This site on an aminopeptidase from the Bacteroidota/Chlorobiota group poses a mixed chemical problem: tyrosine rings and an isoleucine lie among charged side chains and exposed backbone groups. A binder has to cover the nonpolar surface while leaving the polar groups with partners or access to water. The binder here is a nanobody of 116 residues.

Target sequence: MGSVPENFTYKGKTYTPKTFAASLGIDPGDYISFTSYTHHPFYSSFVLEIPDNWSNGSFINVPIEDLVAIAENAVENGYSVAWDGDVSEKTFSARKGIAVLPANDRGEEVWEKPGEEVSATQELRQQTFESFSTTDDHLMHITGVAKDQNGTHYFYIKNSWGEISPYDGYLYMSEPYFRLKTVSIMVHKDAVPENVKKKLGWNL

Starting nanobody: QVQLQESGGGLVQAGGSLRLSCVASGRPVSDMNNVWFRQAPGKERKFVAAINGERTYYAESVKGRFTISRDNAKNTVHLQMNSLKPEDTAVYYCHSKDTDTGEHYWGKGTQVTVSS

Folding the sequences together gives this model.
Amino acid sequence: MGSVPENFTYKGKTYTPKTFAASLGIDPGDYISFTSYTHHPFYSSFVLEIPDNWSNGSFINVPIEDLVAIAENAVENGYSVAWDGDVSEKTFSARKGIAVLPANDRGEEVWEKPGEEVSATQELRQQTFESFSTTDDHLMHITGVAKDQNGTHYFYIKNSWGEISPYDGYLYMSEPYFRLKTVSIMVHKDAVPENVKKKLGWNL
Amino acid sequence: QVQLQESGGGLVQAGGSLRLSCVASGRPVSDMNNVWFRQAPGKERKFVAAINGERTYYAESVKGRFTISRDNAKNTVHLQMNSLKPEDTAVYYCHSKDTDTGEHYWGKGTQVTVSS
Repeated sequence: MGSVPENFTYKGKTYTPKTFAASLGIDPGDYISFTSYTHHPFYSSFVLEIPDNWSNGSFINVPIEDLVAIAENAVENGYSVAWDGDVSEKTFSARKGIAVLPANDRGEEVWEKPGEEVSATQELRQQTFESFSTTDDHLMHITGVAKDQNGTHYFYIKNSWGEISPYDGYLYMSEPYFRLKTVSIMVHKDAVPENVKKKLGWNL
Repeated sequence: QVQLQESGGGLVQAGGSLRLSCVASGRPVSDMNNVWFRQAPGKERKFVAAINGERTYYAESVKGRFTISRDNAKNTVHLQMNSLKPEDTAVYYCHSKDTDTGEHYWGKGTQVTVSS
């Protein structure tokens, strides 16, 4: 990639990268997008092959463990995380405030108590992406971390579900759900952990 | 019409304990996602702990010190706060979301002040 794109069209409007970021209230120079897929080298940039990447934006590719660590480090240090991912699982419920990946069909019990979840490996993550079982279909903001009574890690999410009630959309997304169904995250550059910065060759 | 009323706040020395209660009327607490939030002066309202069914969730800052529980017979949600720190000073708000209708309800808050 040689030069910055001059303009692009999104939902019928023409933007430059700067005007699009401004329309969202974002300074793009301060924010970095990360993803985790094995069809590109880790710790390198590429244009992610998803429908909602209409601007052909660049994403830094990292192993799934680093993607989780970036999100946790960001939240623990007071930064929010813009999350882009798949909310189509039957066990994603904004009404119940829970997003989990049960290992077995538990019916309504899934809402009542925690249970065993899918082992969301790098390989499984890649498989669901390539088969279109995971697609990007919703943007949310991770604003905290939590643990349940068994010590399972959750991301606390403030979902801006519509424009009317910003508090309607909070939920607890389990780490297995995050690992499998996250397409990408965007964080402030200062929220990236030092060990990841070193792997990327950033001047500290 | 659901109404939530907090009680149990007050002044306590660091290392002490308080037990907050949130009494609900109009709907069983067992049919709701019940959350405690807190707001320190000049800060945004922050999640503390939640209970929904048998699931409980805790913010990292209160893990191991606070316990959320529910008494269905009294239609009450409790927050047991142990090993209190000055950083826990805030107004604590009870919040409930009806898991069937999606409606949200807030209490008026109860002040907790932890002196060093």

Residues are numbered sequentially along each chain, not by an antibody scheme. All structures, gains, losses and ties are computed estimates, not measurements. Each design is made from the running best and compared with it.

## Design 1: R55F

Binder R55, in CDR2, lies against target I98, E112, K113 and P114. It hydrogen-bonds to Y154 and the backbone of V110, E112 and K113, and sits near the like-charged R106. The predicted outcome of R55F is a loss of affinity. The mutant cannot be placed reliably, so lost hydrogen bonds are only a possible cause. The starting nanobody remains the running best.

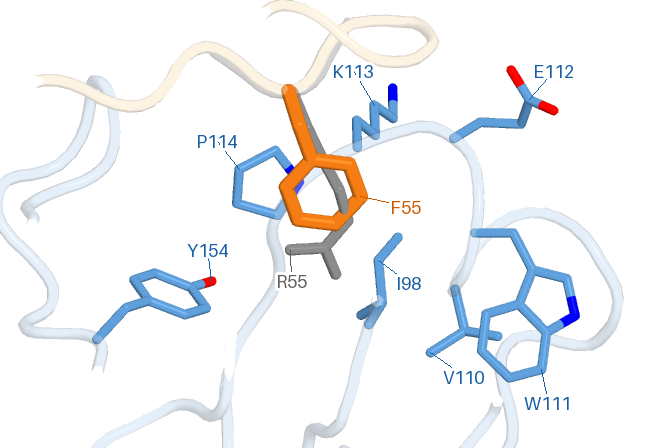
R55F, with the old side chain in gray, the new one in orange, and target residues including I98, E112, K113 and Y154 in blue. Each close-up shows one of several predicted models, with close polar atoms joined by dashes; the description keeps to bonds found in a majority of the models.

## Design 2: Y57F

Binder Y57, also in CDR2, contacts target D148, Y154 and Y172. Y57F pushes predicted binding upward. Phenylalanine keeps those partners and adds target I98, suggesting that this largely nonpolar spot prefers a ring without a hydroxyl. Nearby, binder R55 loses its hydrogen bond to target Y154 and gains one to the W111 backbone. Y57F is carried forward.

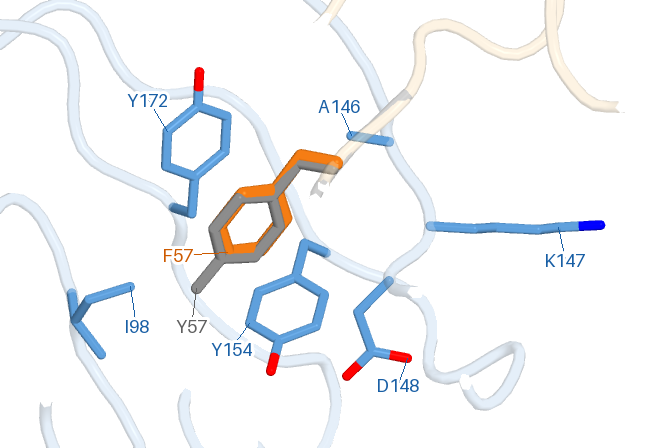
Y57F among target I98, D148, Y154 and Y172.

## Design 3: R55F with F57

Binder R55 now rests against target I98, K113 and P114 and bonds to the backbone from V110 to K113, still near R106. According to the prediction, R55F makes the binder better at holding the target. The ring contacts target I98, W111, E112, K113 and P114, and the main-chain bond to E112 survives. Elsewhere, binder D100 gains a salt bridge to target R95.

Only position 57 distinguishes this from design 1, so the effect of R55F depends on its neighbor. Perhaps the rings fit together around target I98 once the hydroxyl is gone. R55F joins Y57F in the running best.

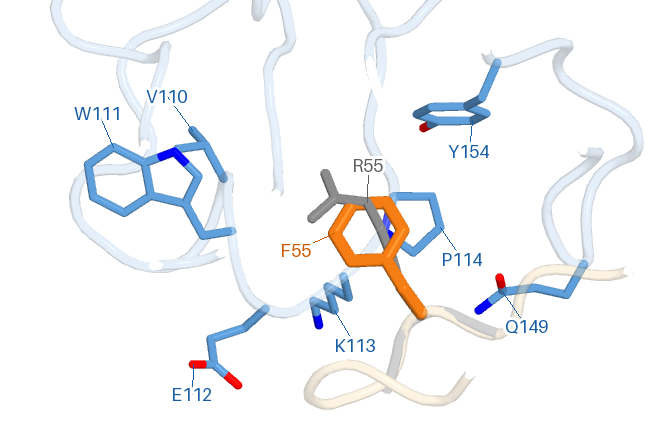
R55F beside target W111, E112, K113 and P114.

## Design 4: T99M

In CDR3, the backbone of binder T99 hydrogen-bonds to target R95. The computed affinity with T99M roughly equals that of the running best. Methionine touches target K96 but loses the R95 bond, plausibly an even trade. T99 stays.

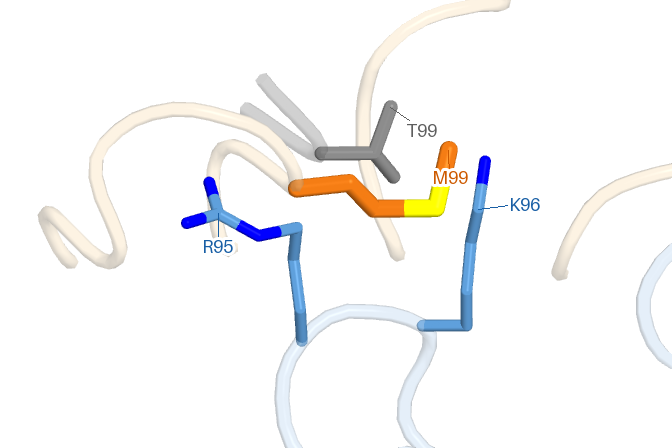
T99M near target R95 and K96.

## Design 5: D100E

Binder D100, in CDR3, forms a salt bridge with target R95. For D100E, the prediction is essentially no change in affinity. The longer acid only grazes R95, which suggests that the bridge contributes little. D100 is kept.

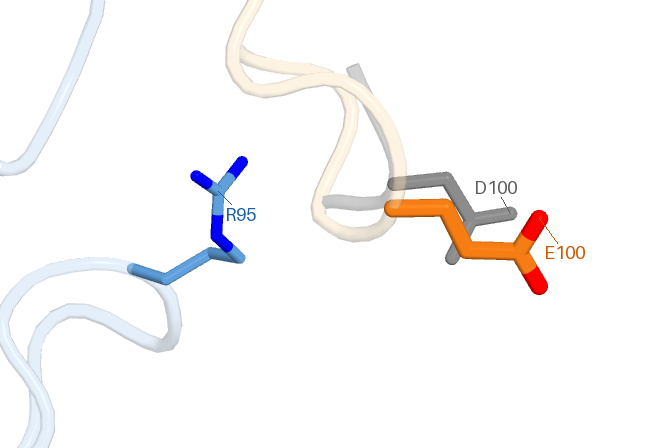
D100E beside target R95.

## Design 6: D100H

This mutation replaces the same acid, paired with target R95, with a mostly neutral ring. D100H moves predicted binding almost nowhere. A hydrogen bond from the binder backbone to R95 takes the place of the salt bridge, so negative charge appears optional here. The running best is unchanged.

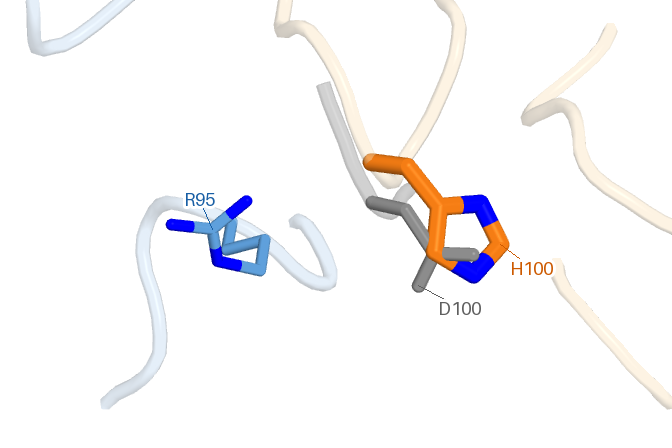
D100H next to target R95.

## Design 7: T99E

Binder T99, whose backbone bonds to target R95, becomes an acid. As modelled, T99E leaves the binder about as good at holding the target. Glutamate keeps that bond and forms a salt bridge with target K96. The cost of stripping water from the charges may cancel their attraction. T99 is retained.

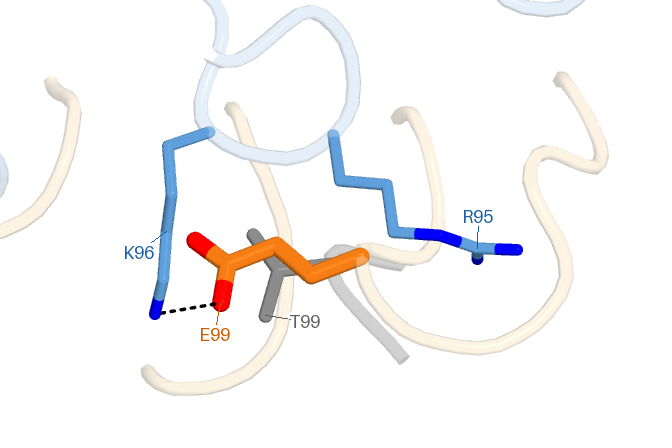
T99E with target R95 and K96.

## Design 8: F57H

Binder F57 sits against target I98, D148, Y154 and Y172. The predicted affinity with F57H falls far behind that of the running best. No dependable bound structure emerges. Histidine is smaller and more polar, and together with the tyrosine comparison this suggests a preference for a fully nonpolar ring. F57 stays.

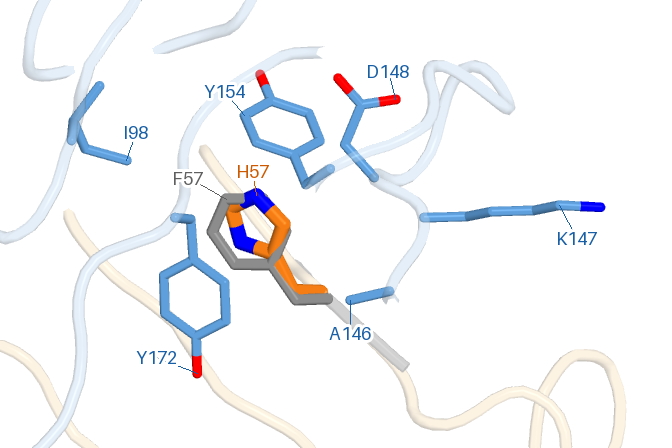
F57H with target I98, D148, Y154 and Y172.

## Design 9: E54P

Binder E54, in CDR2, touches target K113, and its main chain bonds to Q149 and the E112 backbone. The predicted outcome of E54P is a large loss of affinity. Proline contacts target W111, E112 and K113 and keeps the Q149 bond, but binder positions 54 and 55 both lose their backbone pairing with E112. Proline has no amide hydrogen and restricts the chain, which probably breaks that pairing. E54 is kept.

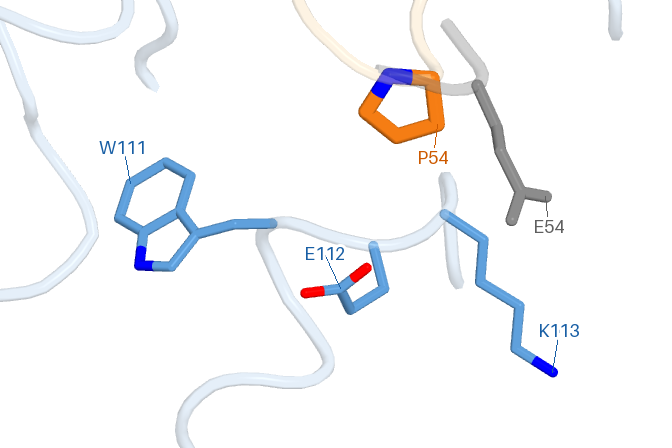
E54P against target W111, E112 and K113.

## Design 10: H104I

Binder H104, in CDR3, leans on target D168 and Y170. Basically, H104I leaves computed binding where it is. Isoleucine merely brushes target G169, and binder D100 loses its salt bridge, so these contacts seem dispensable. The mutation is not adopted.

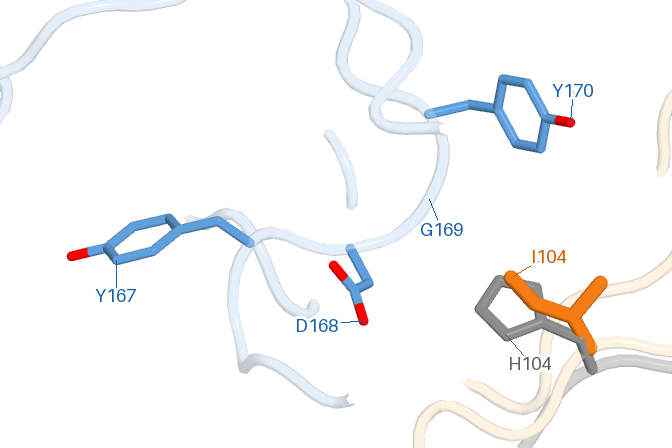
H104I near target D168, G169 and Y170.

## Design 11: F55P

Binder F55 covers target I98 and the stretch from W111 to P114, pairing its backbone with that of E112. According to the prediction, F55P makes the binder much worse at holding the target. Its placement is too uncertain to assign contacts. Losing both the aromatic ring and the backbone amide hydrogen is a likely cause. F55 remains.

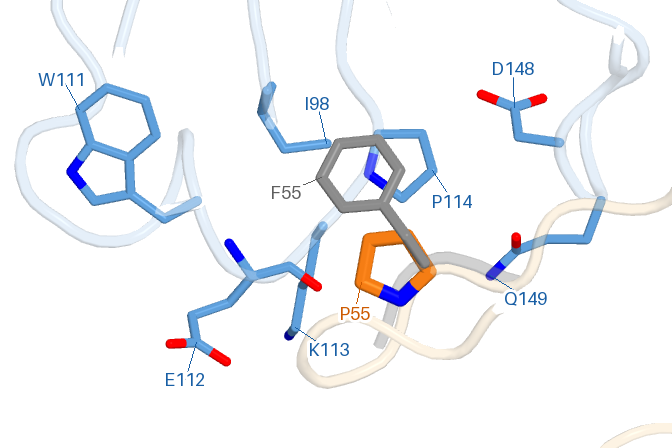
F55P with target I98, W111, E112, K113 and P114.

## Design 12: A50L

The methyl group of binder A50, in CDR2, meets target Y172. The expected affinity with A50L trails that of the running best by a wide margin. There is no trustworthy model of the complex, but leucine may be too bulky for the space beside Y172. A50 stays.

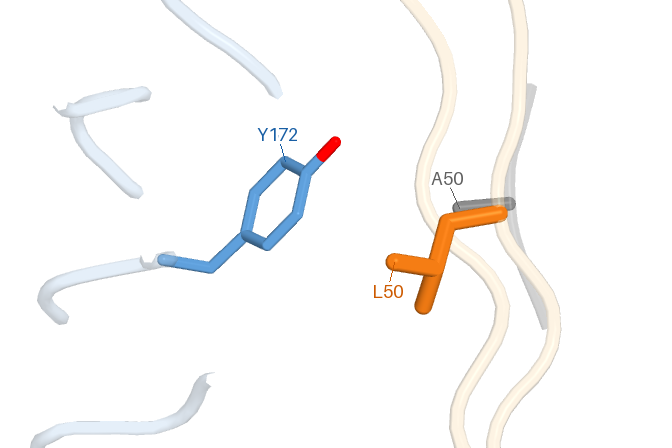
A50L beside target Y172.

## Design 13: H104R

Binder H104, against target D168 and Y170, gives way to a longer, positive side chain. The predicted result of H104R is no appreciable change in affinity. Arginine forms a salt bridge with D168 but leaves Y170. As at position 99, an added charge pair seems to bring little net benefit. H104 is retained.

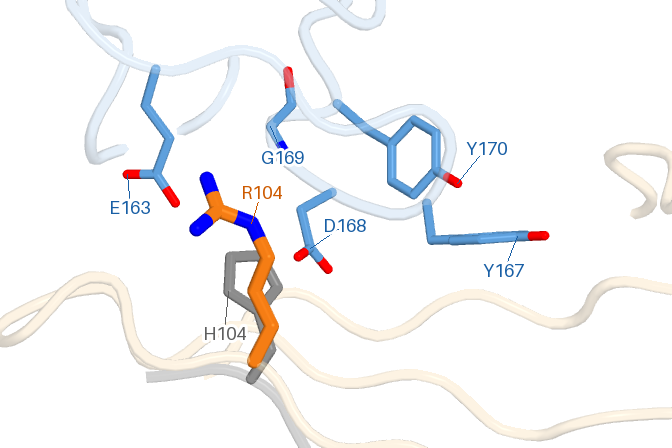
H104R near target E163, D168 and Y170.

## Design 14: N52I

Binder N52, in CDR2, hydrogen-bonds to the backbone of target K96. N52I pushes modelled binding neither clearly up nor down. Isoleucine gives up that bond and settles against target I98 and Y172, while binder T99 and D100 lose their links to target R95. Nonpolar gains may offset polar losses. N52 is kept.

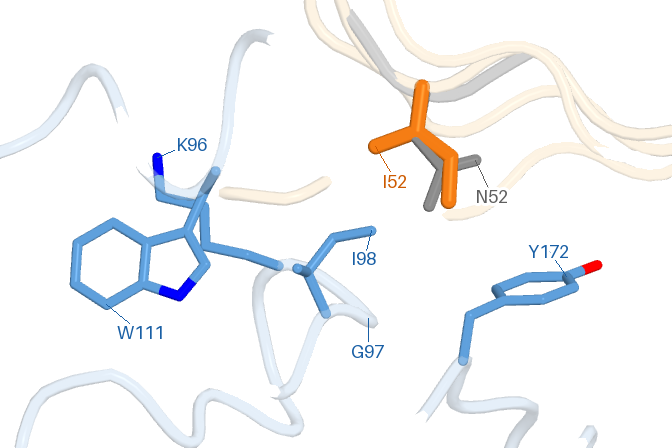
N52I among target K96, I98 and Y172.

## Design 15: A50W

Binder A50, in contact with target Y172, is exchanged for a large aromatic residue. A50W is predicted to leave the binder far less able to hold the target. Tryptophan reaches target I98 as well as Y172, but binder T56 and Y58 lose their backbone pairing with target Q149 and K147. Binder E60 also loses its salt bridge to K147. Bulk here probably pries CDR2 away, consistent with the leucine result. A50 remains.

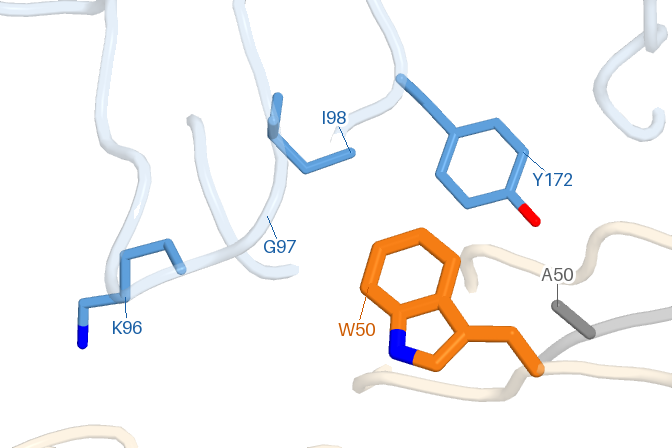
A50W with target K96, G97, I98 and Y172.

## Design 16: H95F

Binder H95, in CDR3, touches target Y170. The computed affinity with H95F about matches that of the running best. Phenylalanine keeps the contact, so either ring appears to serve, although binder T99 and D100 lose their bonds to target R95. H95 stays.

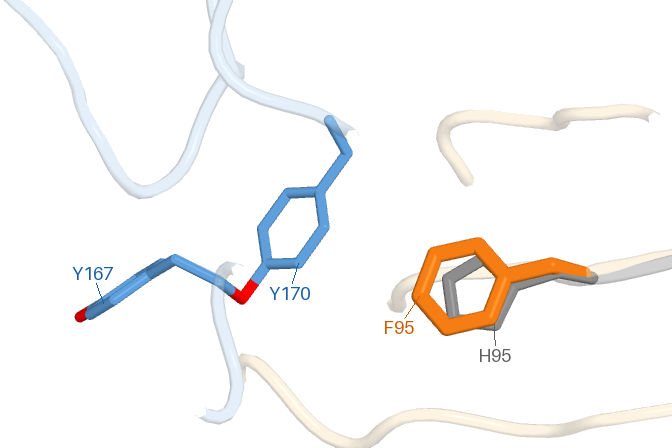
H95F near target Y167 and Y170.

## Design 17: T56Q

Binder T56, in CDR2, holds target Q149 through main-chain hydrogen bonds. The predicted outcome of T56Q is a gain of affinity. Glutamine preserves those bonds and also lies against Q149, and this added contact may reinforce the pairing. In CDR3, H95 loses contact with target Y170, H104 no longer leans on target D168, and D100 swaps its salt bridge to target R95 for a backbone hydrogen bond. T56Q is carried forward.

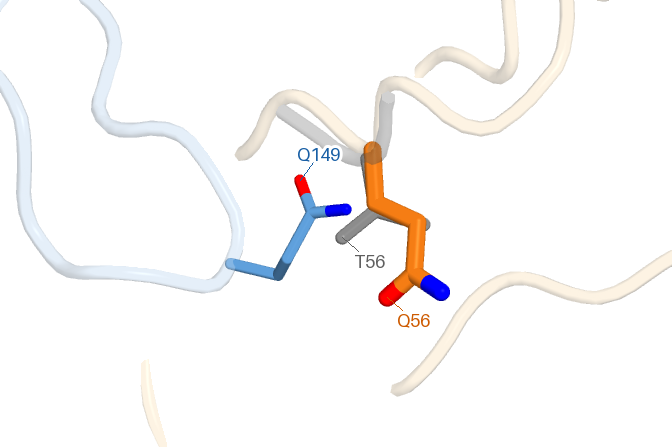
T56Q alongside target Q149.

## What the predictions favor

The best design overall combines R55F, T56Q and Y57F. It is predicted to bind far better than the starting nanobody, and its interface is modelled with confidence.

Final sequence: QVQLQESGGGLVQAGGSLRLSCVASGRPVSDMNNVWFRQAPGKERKFVAAINGEFQFYAESVKGRFTISRDNAKNTVHLQMNSLKPEDTAVYYCHSKDTDTGEHYWGKGTQVTVSS

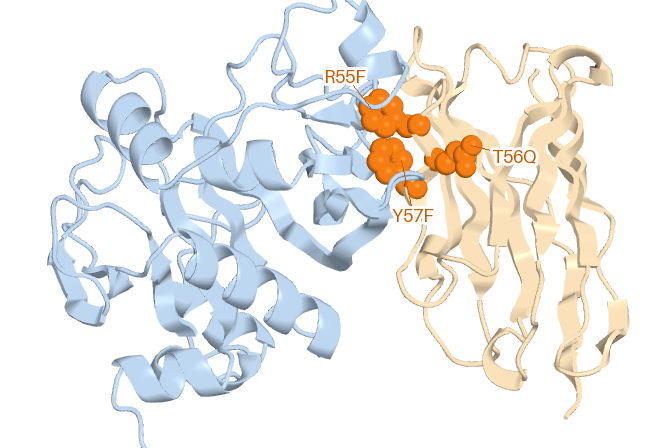
The final complex, with the target in pale blue, the binder in pale orange, and the side chains from R55F, T56Q and Y57F as orange spheres.

The predictions favor an interface carried by CDR2, whose backbone at positions 54, 55, 56 and 58 pairs with target E112, Q149 and K147. Binder position 57 does best with phenylalanine against target I98, Y154 and Y172. Position 55 also prefers phenylalanine, covering target I98 and W111 to P114, provided that 57 is phenylalanine rather than tyrosine. Glutamine suits position 56, and position 50 is best left small.

The changes to avoid are proline at 54 or 55, a polar ring at 57 and bulk at 50. The mutations tried at binder positions 52, 95, 99, 100 and 104 leave predicted affinity about level, even when they add a salt bridge. In these models, the target favors added side-chain contact in CDR2 that leaves the backbone pairing intact.